Student: What is the starting design, and how does it sit on its target?

The target is an acyl carrier protein from an Alphaproteobacteria bacterium: MSDIKDRVKDILAEECAVDRAALTNEARLDDVGISSVDMVQVIFAIEEEFGISIGDGDIGLEIETVGEVTDAVAKVIADAKAGA

The binder is an antibody Fv, numbered sequentially along each chain: VH: QVQLLESGGKLVKPGGSLRLSCAASGFTFSSYGMIWIRQAPGKGLEWISYISYDGGTTIYADSLMGRFTISRDNAKNSLYLQMNSLRTEDTAVYYCARASSYSFLKDIRALKIPHWGQGTLVTVSS VL: DIVMTQSPLSLPVTPGEPASISCRSSQSLVNSDGFTLLEWYLQKPGQSPQLLIYLVSRRASGVPDRFSGSGSGTDFTLKISRVEAEDAGVYYCMQALQWPLTFGGGTKVEIK

Here is the predicted structure of the unmutated complex.
């Protein structure tokens, strides 16, 4: 679980060309320079990395922080593992 | 494994009605928008309808002239297409497909279609 | 409606040779966020369509890197660097910019 969240932060830093150290759980995506457009690229990279599918119902439009992204991804992976 | 299995296609006379079903498994059905696409024999692909993950938005091709209704039952992992006033030009293989939108875009048309069912043949003939 | 025009209609190819398929849209496919919403699908004989390329150049999961997409605005190309027998089928471009979603007329790739 925590390894997944750390890997998601690595993907955020890589895809968006932002400083990995800035990606604390409390960091707001827009404050660190990650736009909604950047997040499309990140979601595709996450799907490929973890072999999962992320649907419209999995990630809400209210996600604003790095921690919220990592939590949502970890939940999708956990749900896929449980066969849901 | 994502699986989509259409059923209900058969021979129907012009003016008739038919309801197609699509059974979904291997993913959280209620998280995804769904699409019907058809292909007339020897012809290309035609999008016909979309329904959002929660069923709150439905969109239809204008060429259907209000004759078809898309619906879903998330408790049963099922997608439906009610077809009324069928015409010979409605003869086609009908595919259900899972839409995967680009998650942080507000435009539900901005989607890709990675998973398609096998199709079910509807023949409308005298 | 956005009209998608493909060429050629039929493309016979010797195994191991490159193939190139053109798609042109009747208007720009760039959305308000700067994405170009152009996709490619393959329908192999007797099969359902499968996603190959989205966002002009991104390969879907499991698609070999001999497939590449390029283009901008209204003019797009799908290339297969070395065609294999399993690549036979009908290739469709599709726009996802606006309703109705529209497909090109298809390009039939035949292995000689």
């Amino acid at each position: 679980m925590s390894d997944i969240k750390d890997r998601v932060k690595d993907i955020l830093a890589e895809e968006c060309a932002v400083d990995r150290a800035a990606l604390t759980n409390e960091a707001r995506l827009d404050d660190v320079g990650i736009s909604s457009v950047d997040m499309v690229q990140v979601i595709f990279a996450i799907e490929e990395e973890f072999g999962i599918s992320i649907g419209d119902g999995d990630i809400g439009l209210e996600i604003e922080t790095v921690g919220e992204v990592t939590d949502a991804v970890a939940k999708v992976i956990a749900d896929a593992k449980a066969g849901a | 494994q994502v699986q989509l299995l259409e059923s209900g296609g058969k021979l129907v006379k012009p003016g008739g009605s038919l309801r197609l079903s699509c059974a979904a498994s291997g993913f959280t059905f209620s998280s995804y928008g769904m699409i019907w696409i058809r292909q007339a024999p020897g012809k290309g692909l035609e999008w016909i309808s979309y329904i959002s993950y929660d069923g709150g938005t439905t969109i239809y091709a204008d060429s259907l002239m209000g004759r078809f209704t898309i619906s879903r039952d998330n408790a049963k992992n099922s997608l439906y297409l009610q077809m009324n006033s069928l015409r010979t030009e409605d003869t086609a293989v009908y595919y259900c497909a899972r839409a995967s939108s680009y998650s942080f875009l507000k435009d539900i048309r901005a989607l890709k279609i990675p998973h398609w069912g096998q199709g079910t043949l509807v023949t409308v003939s005298s | 409606d956005i009209v998608m025009t493909q060429s050629p209609l039929s493309l016979p190819v010797t195994p191991g040779e490159p193939a190139s398929i053109s798609c042109r849209s009747s208007q720009s496919l760039v959305n308000s966020d700067g994405f170009t919403l152009l996709e490619w699908y393959l329908q192999k004989p007797g099969q359902s369509p499968q996603l190959l390329i989205y966002l002009v150049s991104r390969r879907a999961s499991g698609v070999p890197d001999r497939f590449s997409g390029s283009g901008s605005g209204t003019d797009f190309t799908l290339k297969i660097s070395r065609v294999e027998a399993e690549d036979a089928g009908v290739y469709y471009c599709m726009q996802a910019l606006q309703w109705p979603l529209t497909f090109g007329g298809g390009t039939k790739v035949e292995i000689k």

Tutor: Heavy-chain CDR-H1 and CDR-H2 meet the target loop from S53 to D58. CDR-H3 and the light chain cover a helical face bearing target V37, V40 and F44. The structures and binding effects we discuss, however plausible, are computed rather than measured.

Student: Take Y to W at heavy-chain position 32. The tyrosine lies against target S53, I54 and G55, hydrogen bonding to the G55 backbone. Does this variant still hold onto the target as well?

Tutor: Yes, and it is predicted to hold even better, becoming the current lead. Tryptophan covers the same residues without that hydrogen bond, so a broad ring probably matters more here than a hydroxyl.

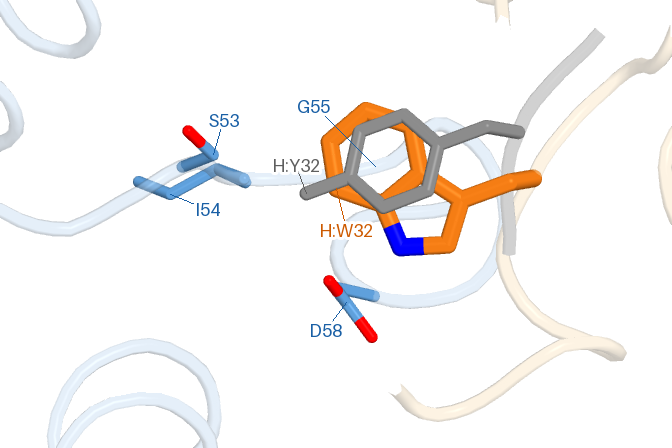
Heavy-chain Y to W at position 32, with the old side chain gray, the new one orange, and target S53, I54, G55 and D58 blue. These views use one predicted model apiece and draw its polar contacts as dashes; the text follows the consensus of the predictions, so the two can differ.

Student: Next is S to G at heavy-chain position 31. The serine makes backbone hydrogen bonds with target D56 and G57 and also bonds to D58. Is binding enhanced?

Tutor: No, predicted binding is greatly diminished, and the model cannot place the binder reliably. Glycine has no hydroxyl for target D58 and may loosen the backbone pairing.

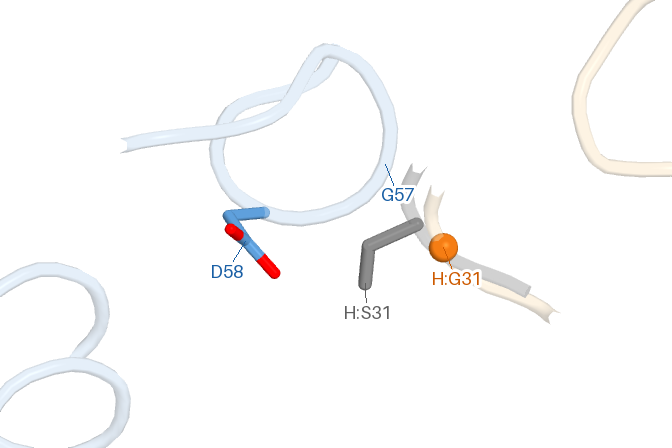
Heavy-chain S to G at position 31, laid onto the earlier pose, beside target G57 and D58.

Student: Consider heavy-chain S to T at position 31, Y to F at 53, and S to F at 100. S31 bonds to the target loop, Y53 rests against target D56 and G57, and S100 has no lasting contact. Should this bind worse than the current lead?

Tutor: No, it is predicted to bind about the same, so it is not kept. T31 preserves the hydrogen bonds, F53 keeps the same neighbors, and F100 reaches target I54 and G55. The added contact brings no net gain.

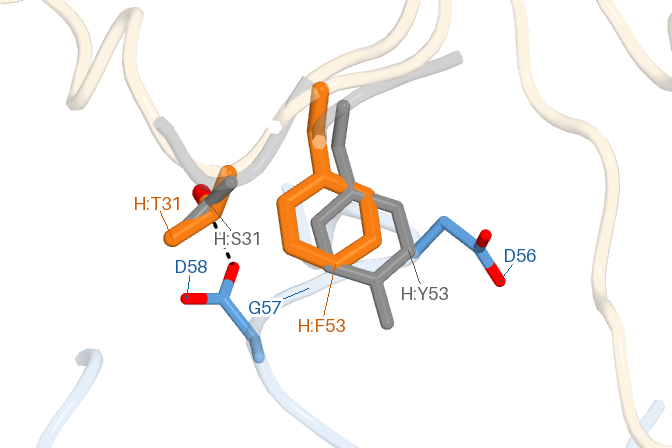
Heavy-chain S to T at position 31 and Y to F at 53, with target D56, G57 and D58.

Student: Now heavy-chain S to N at position 31, Y to W at 102, and D to G at 107. S31 grips the loop, and D107 makes no steady contact. Y102 touches target I43 and F44 and hydrogen bonds with E47 and D56. Does the variant hold on as well?

Tutor: No, the prediction is a far weaker hold, with no trustworthy placement. Two bonding residues change together, so either could be responsible, as could added flexibility from glycine.

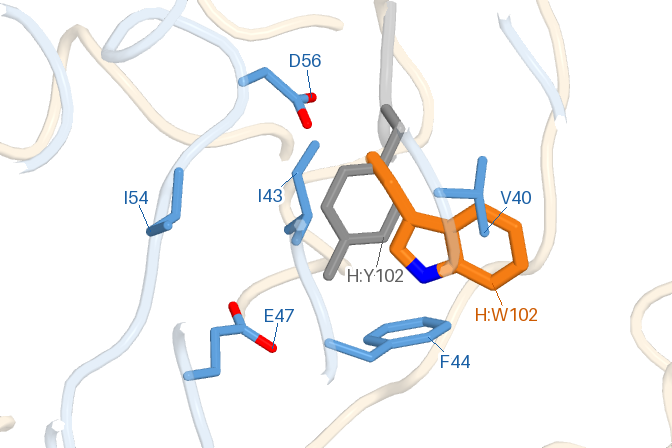
Heavy-chain Y to W at position 102, among target V40, I43, F44, E47, I54 and D56.

Student: What about heavy-chain A to P at position 99, Y to N at 102, and S to E at 103? A99 has no steady contact, Y102 sits against target I43 and F44, and S103 grazes target D56 and L61. Is binding enhanced?

Tutor: No, computed binding is diminished, and the pose is uncertain. Losing the ring, constraining the loop with proline, or bringing an acid near target D56 could each contribute.

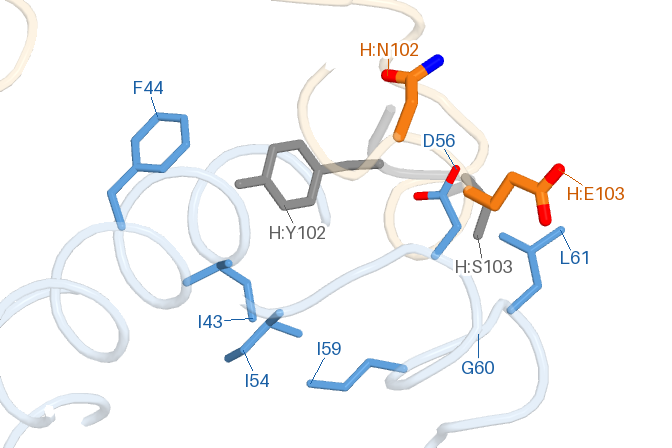
Heavy-chain Y to N at position 102 and S to E at 103, near target I43, F44, D56 and L61.

Student: Then comes heavy-chain T to I at position 28 and F to Y at 104, plus light-chain Y to H at 54. T28 brushes target D79, F104 contacts target S36, M39, V40 and I43, and Y54 meets target F44. Should this bind worse?

Tutor: Yes, worse than the current lead in the prediction, again without a dependable pose. Two replacements add polarity beside greasy surfaces, which may hurt, but none is tested alone.

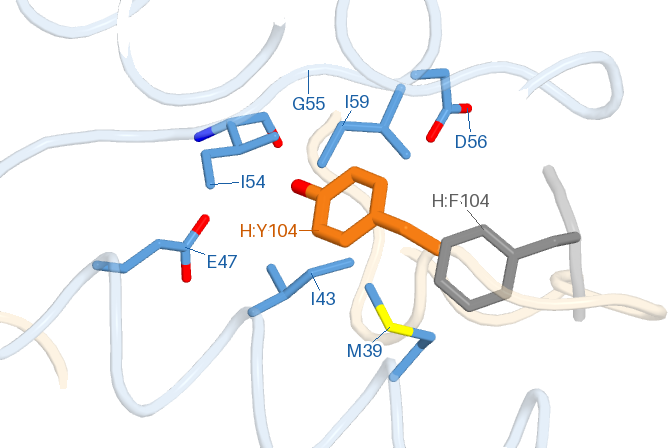
Heavy-chain F to Y at position 104, laid onto the earlier pose, near target M39, I43 and I59.

Student: Suppose the only replacement is S to G at heavy-chain position 103, where serine skims target D56 and L61. Does it still hold as well?

Tutor: Yes, just as well by prediction, so the current lead stays. Glycine only brushes target L61, and the serine side chain seems to contribute little.

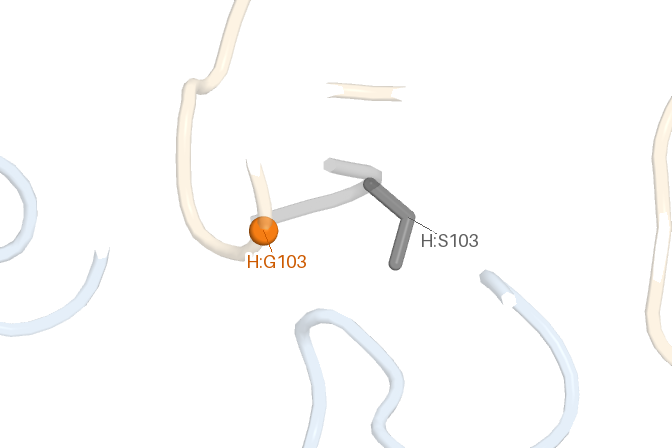
Heavy-chain S to G at position 103, with the old binder laid onto the new pose and no target residue close enough to draw.

Student: Take heavy-chain S to T at position 31, S to F at 100, and F to D at 104. S31 bonds to the loop, S100 lacks steady contact, and F104 lies along the target helix from S36 to I43. Is binding enhanced?

Tutor: Yes, predicted binding is enhanced, and this becomes the current lead. The pose shifts and D104 has no lasting contact. F100 now meets target I43, F44 and G55, while T31 keeps its bonds. Heavy-chain Y102 gains target V40 and L61, and heavy-chain R109 bonds to target S36. Giving up one ring may let others settle in, though no replacement earns the credit alone.

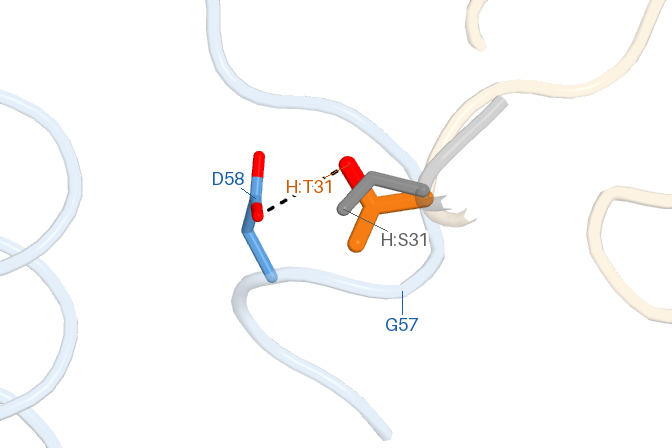
Heavy-chain S to T at position 31, beside target G57 and D58.

Student: Next, Y to F at heavy-chain position 53 and Y to L at light-chain position 54. The first tyrosine touches target D56 and G57, the second target F44. Should the variant bind worse?

Tutor: No, it is expected to bind better, and both replacements are carried forward. Each keeps its neighbors, and heavy-chain R98 regains a hydrogen bond to target S53. Neither site appears to need a hydroxyl, and leucine plausibly suits the nonpolar target F44, but their shares are unclear.

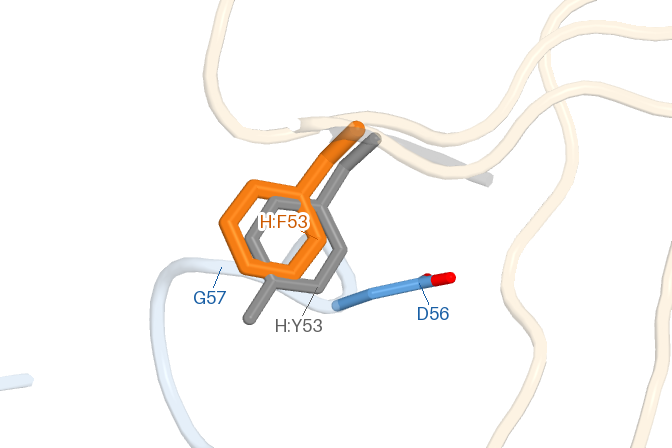
Heavy-chain Y to F at position 53, against target D56 and G57.

Student: Now heavy-chain Y to F at position 102 and K to I at 112, with light-chain R to E at 58. Y102 contacts target S36, V40, I43, G60 and L61. K112 forms a salt bridge with target E47, R58 bonds to target Q41, and both touch target F44. Does this hold as well?

Tutor: No, its modelled hold is far weaker. The pose moves, and F102 retains only target V40. I112 still touches target F44 but loses the salt bridge, while E58 bonds to target Q41 and meets V37. Removing two positive charges and adding a negative one probably suits this acidic target poorly, although the lost hydroxyl may matter too.

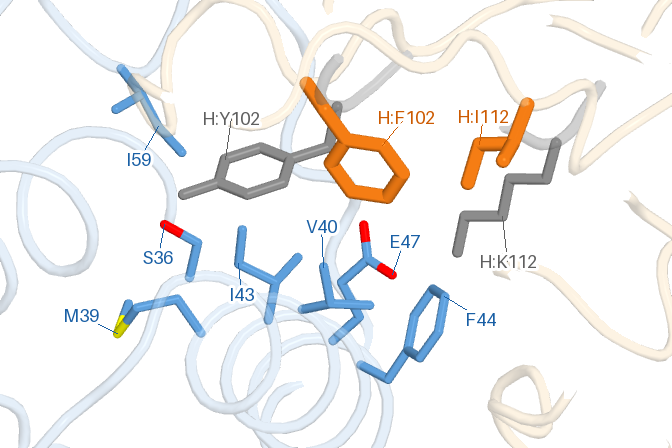
Heavy-chain Y to F at position 102 and K to I at 112, near target V40, I43, F44 and E47.

Student: What about just Y to A at heavy-chain position 102, where the tyrosine spans those same five target residues? Is binding enhanced?

Tutor: No, it is predicted to be diminished. Alanine only grazes target V40 and D56, and heavy-chain R98 loses its bond to target S53. A methyl group likely cannot fill the space between helix and loop.

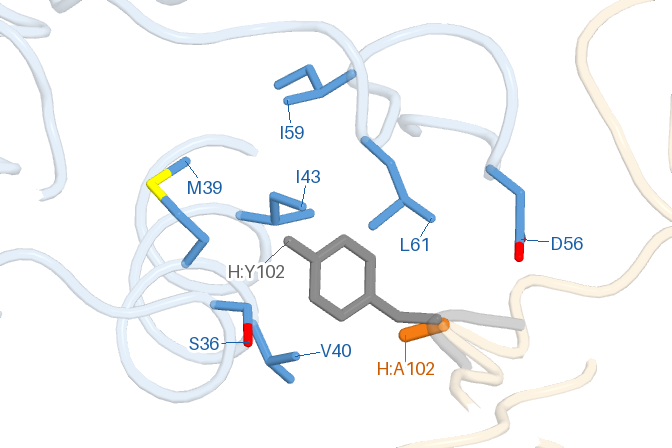
Heavy-chain Y to A at position 102, among target S36, M39, V40, I43, D56 and L61.

Student: Consider S to G at light-chain position 61, which has no steady target contact. Should it bind worse?

Tutor: No, predicted binding is about the same, and the current lead stands. Glycine makes no lasting contact either.

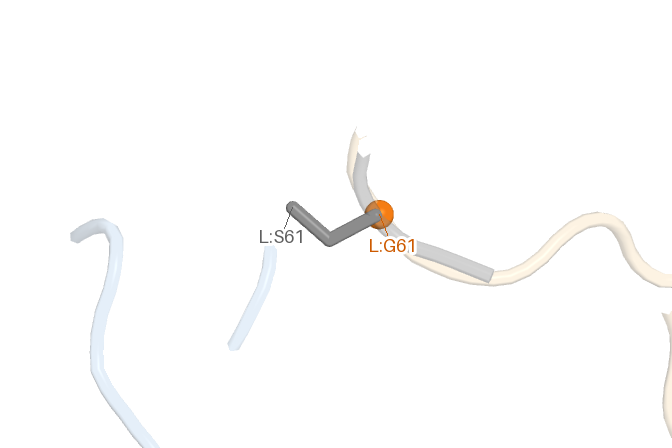
Light-chain S to G at position 61, with no target residue close enough to draw.

Student: Take T to D at heavy-chain position 31. Threonine pairs its backbone with target D56 and G57 and hydrogen bonds to D58. Does the variant hold as well?

Tutor: No, it is computed to hold less well. The backbone bonds survive, but the bond to target D58 gives way to two neighboring negative charges. Together with the glycine result, this suggests the site favors a small hydroxyl side chain.

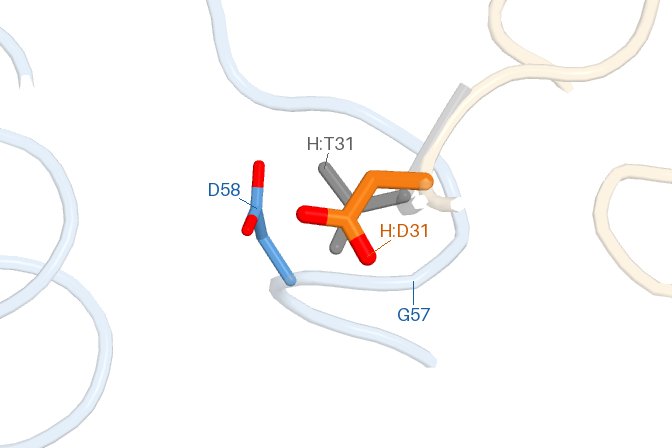
Heavy-chain T to D at position 31, beside target G57 and D58.

Student: Suppose we combine S to G at heavy-chain position 103 with S to G at light-chain position 61. The first serine brushes target L61, and the second has no steady contact. Is binding enhanced?

Tutor: Yes, the prediction shows enhanced binding, making this the current lead, although neither replacement helped separately. The glycines add no contacts themselves. Heavy-chain F100 gains target I54, heavy-chain S101 adds a bond to target D56, and light-chain R58 loses its bond to target Q41. Flexibility may help the loops settle, but the contacts give no clear explanation.

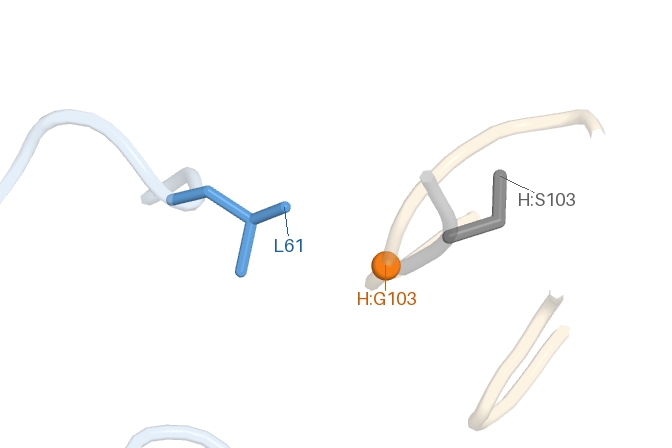
Heavy-chain S to G at position 103, near target L61.

Student: And heavy-chain F to M at position 100 with S to H at 101? F100 touches target I43, F44, I54 and G55, while S101 bonds to target D56 through backbone and side chain. Should this bind worse?

Tutor: Yes, it is predicted to bind worse. M100 reaches only target F44, and H101 keeps only the backbone bond. Heavy-chain G33 and Y50 form new bonds to target D56, apparently without making up for the lost ring and hydroxyl.

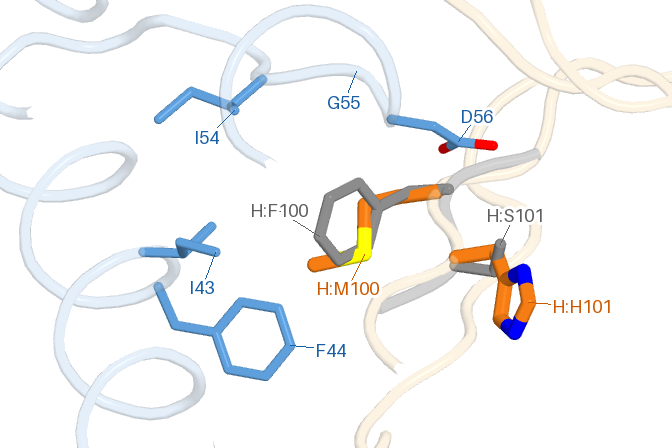
Heavy-chain F to M at position 100 and S to H at 101, with target I43, F44, I54, G55 and D56.

Student: Which design comes out best overall?

Tutor: The one with both glycines, which has a confidently modelled interface and is predicted to bind far better than the start. It carries heavy-chain T31, W32, F53, F100, G103 and D104, with light-chain L54 and G61.

Its sequence is: VH: QVQLLESGGKLVKPGGSLRLSCAASGFTFSTWGMIWIRQAPGKGLEWISYISFDGGTTIYADSLMGRFTISRDNAKNSLYLQMNSLRTEDTAVYYCARAFSYGDLKDIRALKIPHWGQGTLVTVSS VL: DIVMTQSPLSLPVTPGEPASISCRSSQSLVNSDGFTLLEWYLQKPGQSPQLLILLVSRRAGGVPDRFSGSGSGTDFTLKISRVEAEDAGVYYCMQALQWPLTFGGGTKVEIK

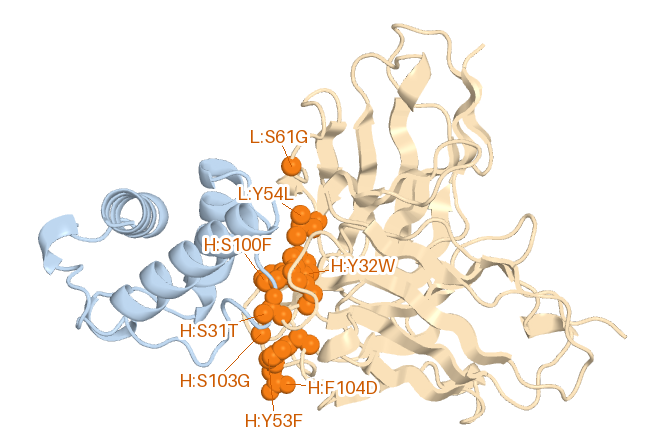
The final complex, with the target pale blue, the binder pale orange, and side chains that differ from the start as orange spheres.

Student: So what does this target want from a binder?

Tutor: Along the target loop from S53 to D58, the predictions favor small hydroxyl side chains at heavy-chain 31 and 101, bonding to target D58 and D56, flanked by heavy-chain W32 and F53. Between that loop and the helix bearing target V40, I43 and F44, they favor the rings of heavy-chain F100 and Y102. Light-chain L54 and heavy-chain K112 cover target F44, with the lysine also pairing with target E47, though several of these preferences rest on combined replacements. The predictions argue against glycine or aspartate at heavy-chain 31, against shrinking heavy-chain Y102 and, less certainly, against removing positive charges that face this acidic target.